The starting design is a 77-residue minibinder that rests two helices against a largely helical surface of its target, a DUF1937 domain-containing protein from Pararhodobacter. All structures and binding outcomes here are computed, and none is measured.

Target: MTIQPTIPDQRPRLPDQKRIDWAPVLNPRGPWSALVVAGSSPARVSRNCAGIVYISAPYHAEAQIRGAWRVERSVLMSIRAANEVGRLAACGCTALAPTVQIAEAAHAKVLNDDTPDPLDRVFWDAWSQPILNVAALIAIPDIPGWDRCPMVWRDLRFALAHNLPVHIYGGLQP

Starting design: KKKTKEEKDEEAADAEETVQEALDEFKASGPEDKLINLGEALRLLFKLIGFGYVSKTILEQLSIIEEKLKELKKEKQ

Computed backbone of the complex, before any changes:
Amino acid sequence: MTIQPTIPDQRPRLPDQKRIDWAPVLNPRGPWSALVVAGSSPARVSRNCAGIVYISAPYHAEAQIRGAWRVERSVLMSIRAANEVGRLAACGCTALAPTVQIAEAAHAKVLNDDTPDPLDRVFWDAWSQPILNVAALIAIPDIPGWDRCPMVWRDLRFALAHNLPVHIYGGLQP
Amino acid sequence: KKKTKEEKDEEAADAEETVQEALDEFKASGPEDKLINLGEALRLLFKLIGFGYVSKTILEQLSIIEEKLKELKKEKQ
């Protein structure tokens, strides 16, 4: 009979999206170091994932100017996230980026009024949750705004709470 | 429908700032990323035109991108 040691949960509770703090997440000696791969890349993701890669890319904070949604911001965020889907596809990974779907649904709203408000984080967090639930790995590409985005932070918190690997590209810059 | 001239001008300036962000990323790119980042700026401009953002400023940025694409094509010959 194998006796497993009793391990108290010493992992600190990560703060909510109003107090985003990446320092404990990126600390190589910290409580998250077994799950977090800093300085990652599409090649490293592909070597370490046997399932769906969830691409966590910035949207809501970056898709607005002075509190108003702007189509040019949304288009740029969609393009940047889609480029990462392409990089992972080239490495043989099946990857999904909810940012692309959210942005493109918002662009359809510009032409058709019945899509939910693209800045409604409560709605879009709930909408994206089923995708997050099937992820085998979370990838956070080095897209400007990744470290300030509440949705990226929500995705990180979910991953760490469920013991999913998280690959953060922007931990080591060239 | 009843945007003021000031509101329209502010939106145009905001859109140009976003385009400039993509152009700045291109200018800062190493050789391996130059073409993809220029393509990013071009895709942005074409999508904005499709949403009705056709202004003198946007058309000028498209001309700048066209000239940069010509330079990159010569370098690849």

The binder's helix 1 presents acidic side chains to target Arg66, Arg70, Arg73 and Arg80, while helix 2 covers target Val71, Val75, Leu76 and Ile79. Each variant changes binder residues in the running best, initially this design.

## Position 49

What happens on changing Ile49 to Val in helix 2?

Prediction: The change is expected to be neutral. Neither side chain keeps contact with the target, so the lost methyl group probably matters little. The start remains the running best.

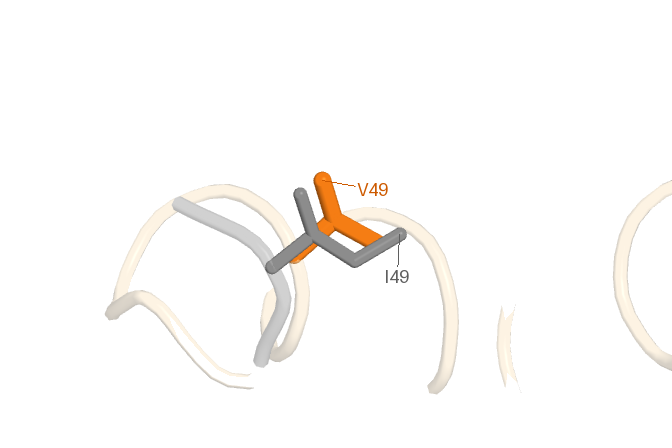
Ile49 to Val, old side chain gray and new orange, with no target residue (blue in other close-ups) near enough to draw. Dashes in these pictures mark polar contacts in a single prediction; the text follows the consensus of the predictions, so the two can differ.

## Positions 15 and 48

How does Ala15 to Asp, in helix 1, fare with Leu48 to Ile, in helix 2?

Prediction: The pair is predicted to destabilize the complex greatly and is dropped. Both original residues lie against target Glu72, and the variant cannot be placed reliably. Aspartate may repel that glutamate, though neither change is tested alone.

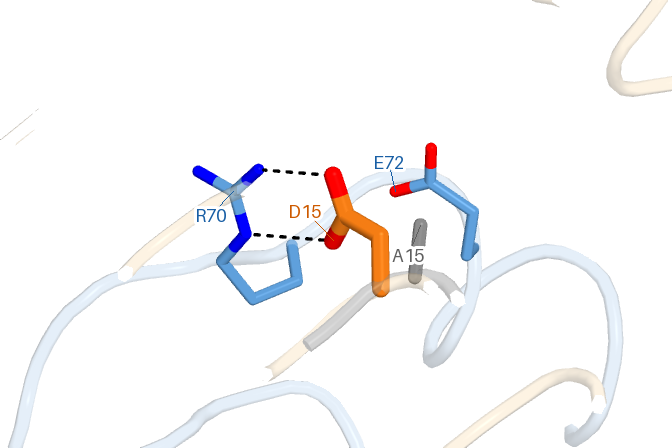
Ala15 to Asp, with target Arg70 and Glu72.

## Positions 14 and 44

What follows from Asp14 to Tyr and Leu44 to Met, one in each helix?

Prediction: Predicted affinity falls sharply, so the start stays. Asp14 forms salt bridges with target Arg66 and Arg70, and Leu44 meets target Val75. The variant's binding arrangement is uncertain, but replacing a compact acid with a bulky, uncharged ring plausibly contributes.

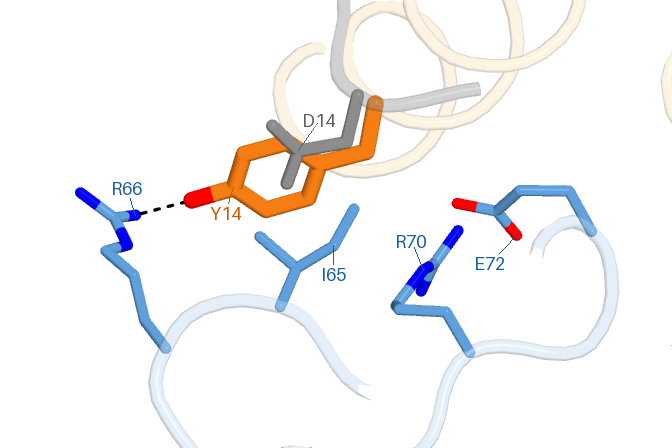
Asp14 to Tyr, with target Ile65, Arg66, Arg70 and Glu72.

## Positions 14 and 40

What about Asp14 to Glu, together with Glu40 to Val in helix 2?

Prediction: These changes are predicted to be neutral and are not kept. Glu14 preserves both salt bridges. Val40 still touches target Ile79 but gives up Leu76 and the bridge to Arg80, suggesting that those contacts are dispensable.

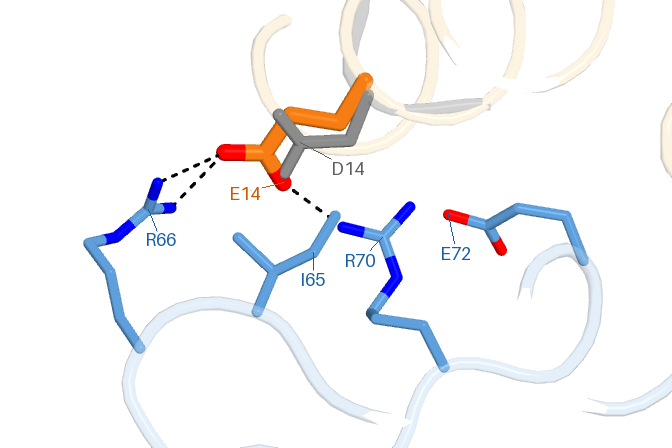
Asp14 to Glu, with target Ile65, Arg66, Arg70 and Glu72.

## Position 43

What does Arg43 to Glu do in helix 2?

Prediction: The charge reversal is predicted to be tolerated without gain, and Arg43 stays. Glutamate loses the hydrogen bond to target Asn83 but still leans on Ile79, which the carbon stem of either side chain can cover.

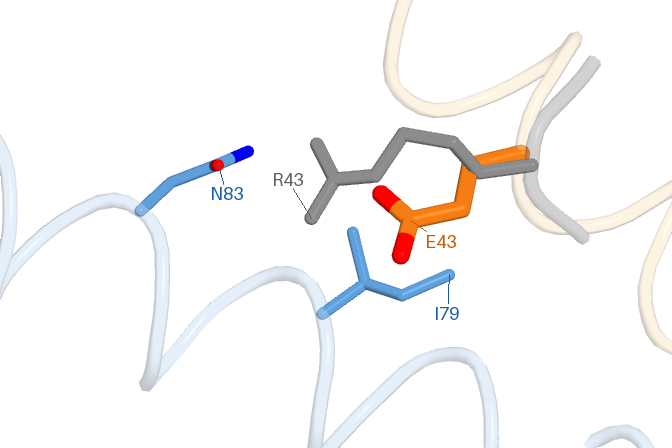
Arg43 to Glu, with target Ile79 and Asn83.

## Positions 48 and 51

How do Leu48 to Phe and Phe51 to Tyr fare, late in helix 2?

Prediction: They are predicted to impair binding severely and are discarded. Leu48 sits against target Glu72, and Phe51 against target Val71, His107 and Val110. No dependable arrangement emerges for the variant, and either larger side chain might crowd this patch.

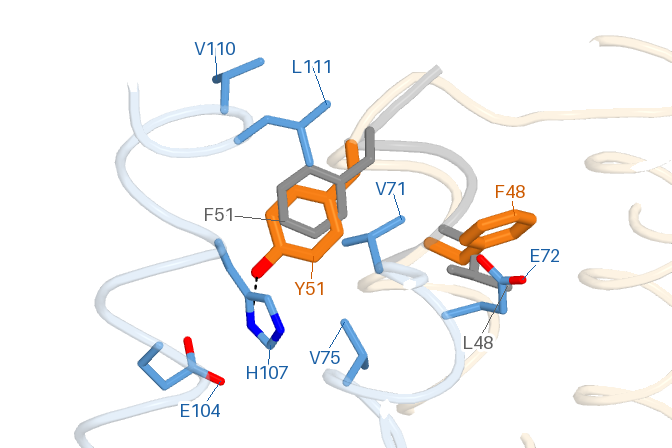
Leu48 to Phe and Phe51 to Tyr, with target residues including Val71, Glu72, His107 and Val110.

## Position 40

What is the effect of Glu40 to Thr?

Prediction: This change is predicted to stabilize the complex greatly, giving a new running best. Thr40 keeps target Ile79 and trades Leu76 and Arg80 for a hydrogen bond to Asn83, while binder Phe51 leaves target Val110. Similarly shaped valine brings no gain in its paired variant, which points to threonine's hydroxyl.

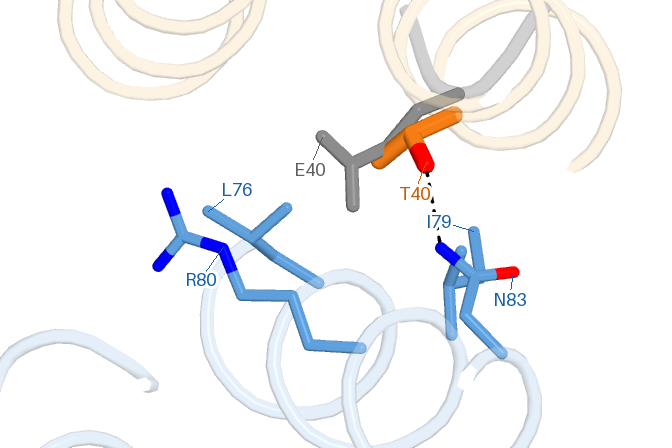
Glu40 to Thr, with target Leu76, Ile79, Arg80 and Asn83.

## Positions 21 and 48

What comes of Glu21 to Pro, in helix 1, plus Leu48 to Ser?

Prediction: The combination is predicted to be highly deleterious and is dropped. Glu21 bridges target Arg73 and Arg80, and Leu48 meets target Glu72, but the variant's contacts are unclear. Proline removes a charge and may distort the helix, while serine offers less packing surface.

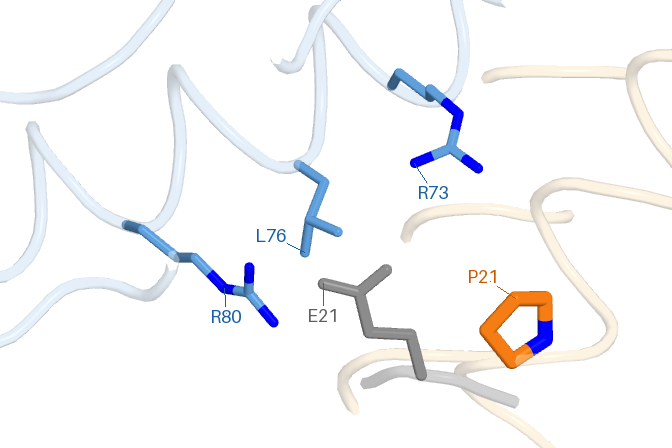
Glu21 to Pro, with target Arg73, Leu76 and Arg80.

## Position 47

How does Lys47 to Thr, in helix 2, compare?

Prediction: Predicted affinity falls, so Lys47 stays. Threonine retains target Val75 but loses the salt bridge to Glu104. That loss may outweigh a new contact between binder Leu44 and target Leu76.

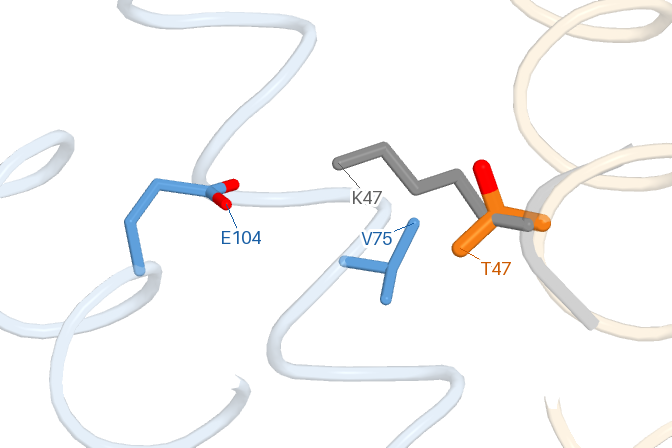
Lys47 to Thr, with target Val75 and Glu104.

## Positions 25 and 36

What happens with Glu25 to Thr in helix 1 and Ile36 to Tyr in helix 2?

Prediction: The pair is predicted to be very damaging and is set aside. Thr25 reduces a salt bridge with target Arg80 to a hydrogen bond. Tyr36, like isoleucine, touches target Asn83 and Arg87. Lost charge or added bulk could be responsible.

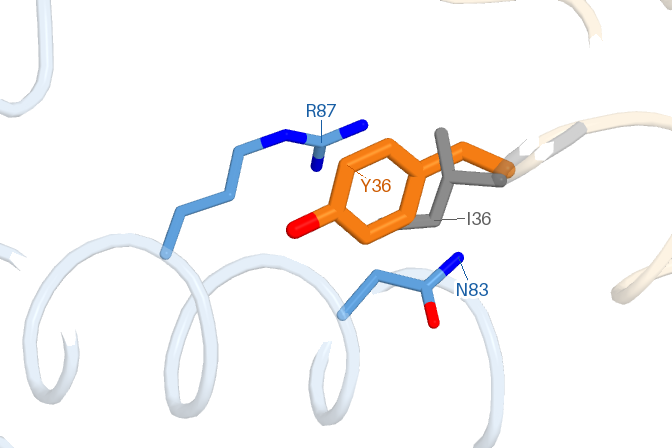
Ile36 to Tyr, with target Asn83 and Arg87.

## Positions 25 and 53

What about Glu25 to Lys, with Tyr53 to Gln in the loop after helix 2?

Prediction: Predicted affinity falls steeply, and neither change is kept. Lys25 replaces the bridge to target Arg80 with a glancing approach between like charges. Gln53 loses tyrosine's hydrogen bond to target Arg70 and only grazes Val71. Both variants lacking Glu25 fare badly, hinting that its charge matters.

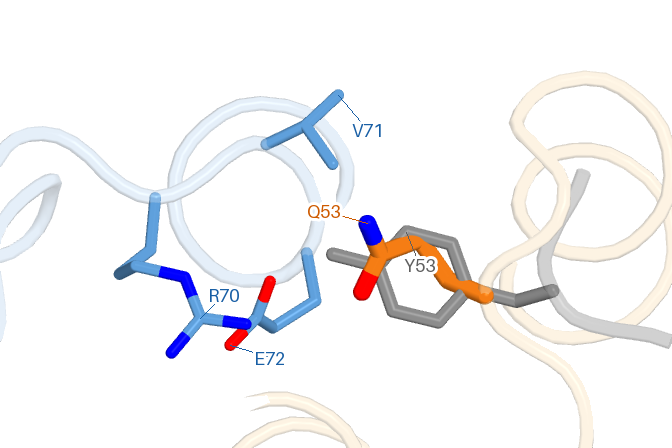
Tyr53 to Gln, with target Arg70, Val71 and Glu72.

## Position 53

What does Tyr53 to Ile do?

Prediction: It is predicted to improve binding and joins the running best. The contacts do not explain why: Ile53 loses the bond to target Arg70 and scarcely reaches Val71, while binder Asp14 comes near the like-charged target Glu72.

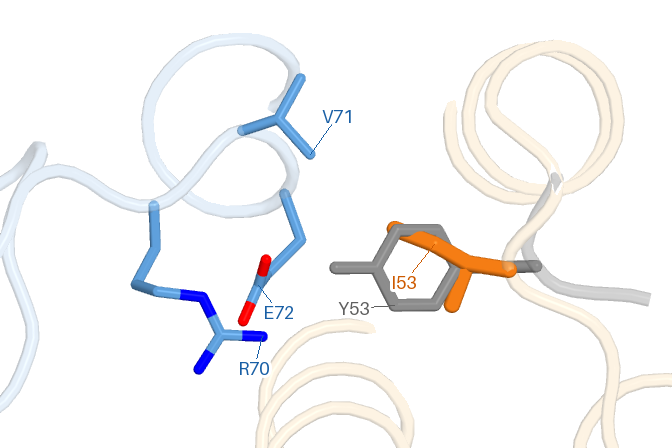
Tyr53 to Ile, with target Arg70, Val71 and Glu72.

## Positions 46 and 48

How do Phe46 to Lys and Leu48 to Ile fare together in helix 2?

Prediction: They are predicted to be beneficial, and both carry forward. Position 46 has no lasting target contact either way, and Ile48 still meets target Glu72. Binder Ile36 loses target Asn83, and binder Lys47 loses its bridge to target Glu104, so the contacts leave the gain unexplained. Ile48's acceptability here casts suspicion on Asp15 in their earlier pairing.

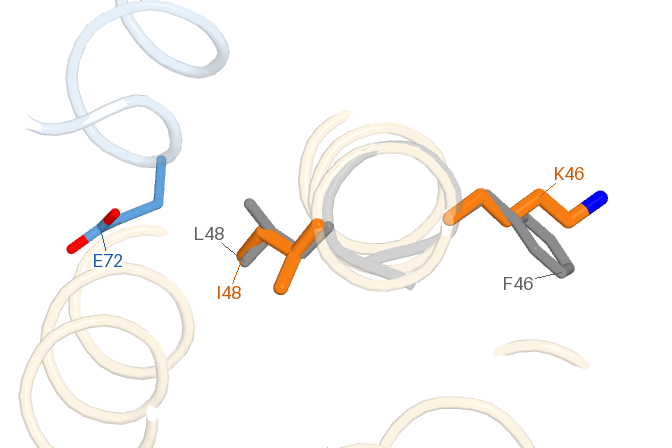
Phe46 to Lys and Leu48 to Ile, with target Glu72.

## Position 36

What follows from Ile36 to Glu?

Prediction: Predicted affinity holds about level, and Ile36 stays. Glutamate turns packing against target Arg87 into a salt bridge and touches Asn83. The cost of stripping water from the charges may offset their attraction.

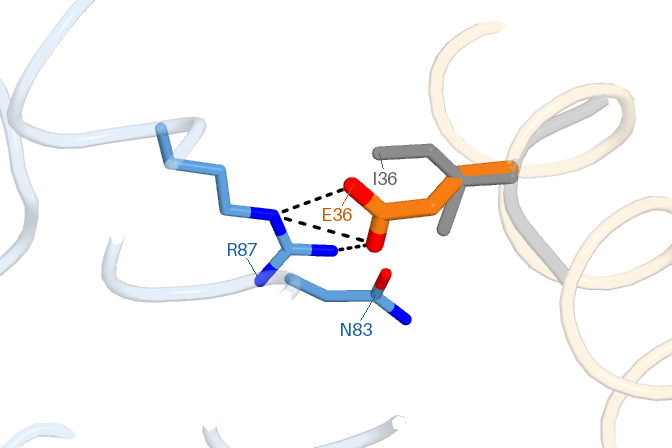
Ile36 to Glu, with target Asn83 and Arg87.

## Positions 10 and 40

What results from Glu10 to Gln, in helix 1, with Thr40 to Ser?

Prediction: The pair is predicted to be neutral and is not adopted. Gln10 forfeits the bridge to target Arg66. Ser40 loses target Ile79 but still bonds to Asn83, again suggesting that the hydroxyl counts.

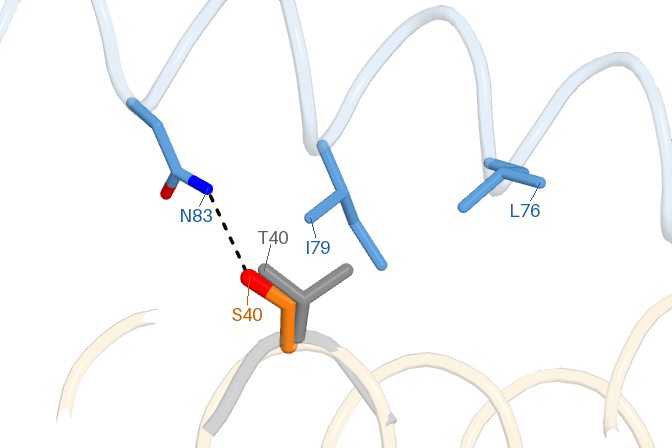
Thr40 to Ser, with target Leu76, Ile79 and Asn83.

## Positions 10 and 47

What do two charge reversals, Glu10 to Arg and Lys47 to Glu, do?

Prediction: They are predicted to be tolerated without gain, leaving the running best unchanged. Arg10 puts a like charge beside target Arg66 in place of a bridge, and Glu47 keeps target Val75. Binder Ile36 and Leu44 pick up target Asn83 and Glu72, respectively. With its bridge already gone, Lys47 may now be easier to replace.

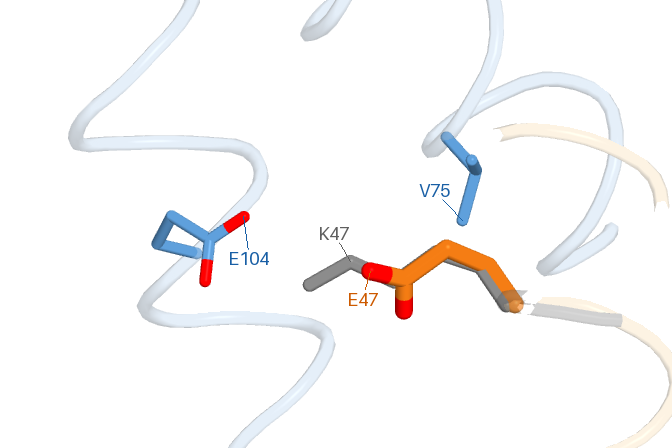
Lys47 to Glu, with target Val75 and Glu104.

## Position 48

How does Ile48 to Val compare?

Prediction: Predicted affinity is essentially unchanged, and Ile48 stays. Valine still reaches target Glu72, while binder Ile36 regains target Asn83. A smaller branched side chain apparently suffices.

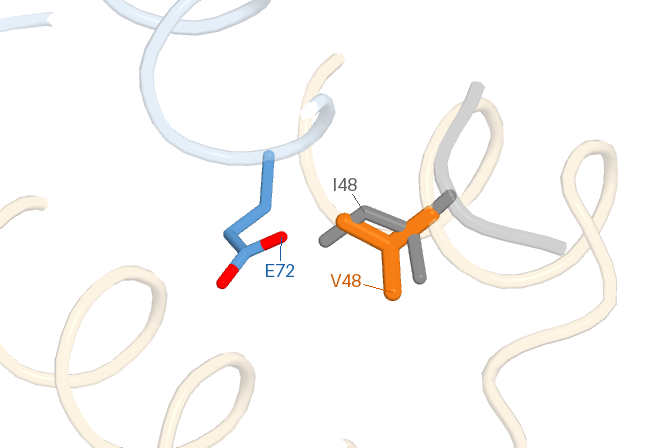
Ile48 to Val, with target Glu72.

## What this target wants

The overall best carries Glu40 to Thr, Phe46 to Lys, Leu48 to Ile and Tyr53 to Ile. Its interface is confidently modelled, and it is predicted to bind far better than the start.

Final design: KKKTKEEKDEEAADAEETVQEALDEFKASGPEDKLINLGTALRLLKKIIGFGIVSKTILEQLSIIEEKLKELKKEKQ

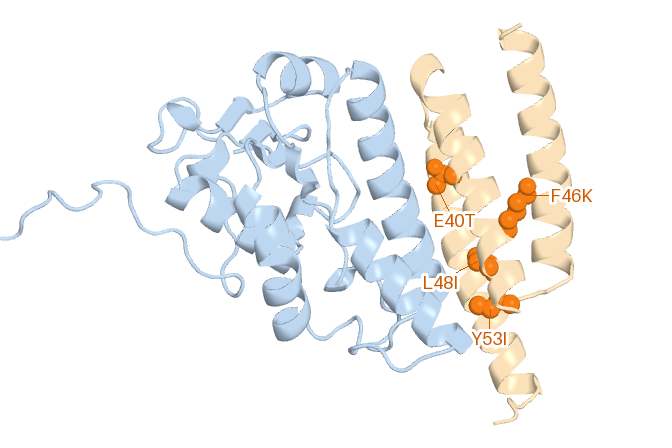
The final complex, target pale blue and binder pale orange, with changed side chains as orange spheres.

The predictions favor acids at binder positions 14, 21 and 25, facing the target's arginines, and a small alanine at 15 beside target Glu72, although this evidence comes from paired changes. On helix 2 they favor a small hydroxyl-bearing residue at 40 for target Asn83, the clearest single gain. The best designs also keep leucine at 44, a branched aliphatic residue at 48 and phenylalanine at 51, with isoleucine preferred to tyrosine at 53. Binder positions 10, 43 and 49 look permissive, and Lys47 seems to matter where it reaches target Glu104.

The predictions disfavor combinations that remove the acids at 14, 21 or 25, put an acid at 15 or proline within helix 1, or enlarge 48 and 51 together.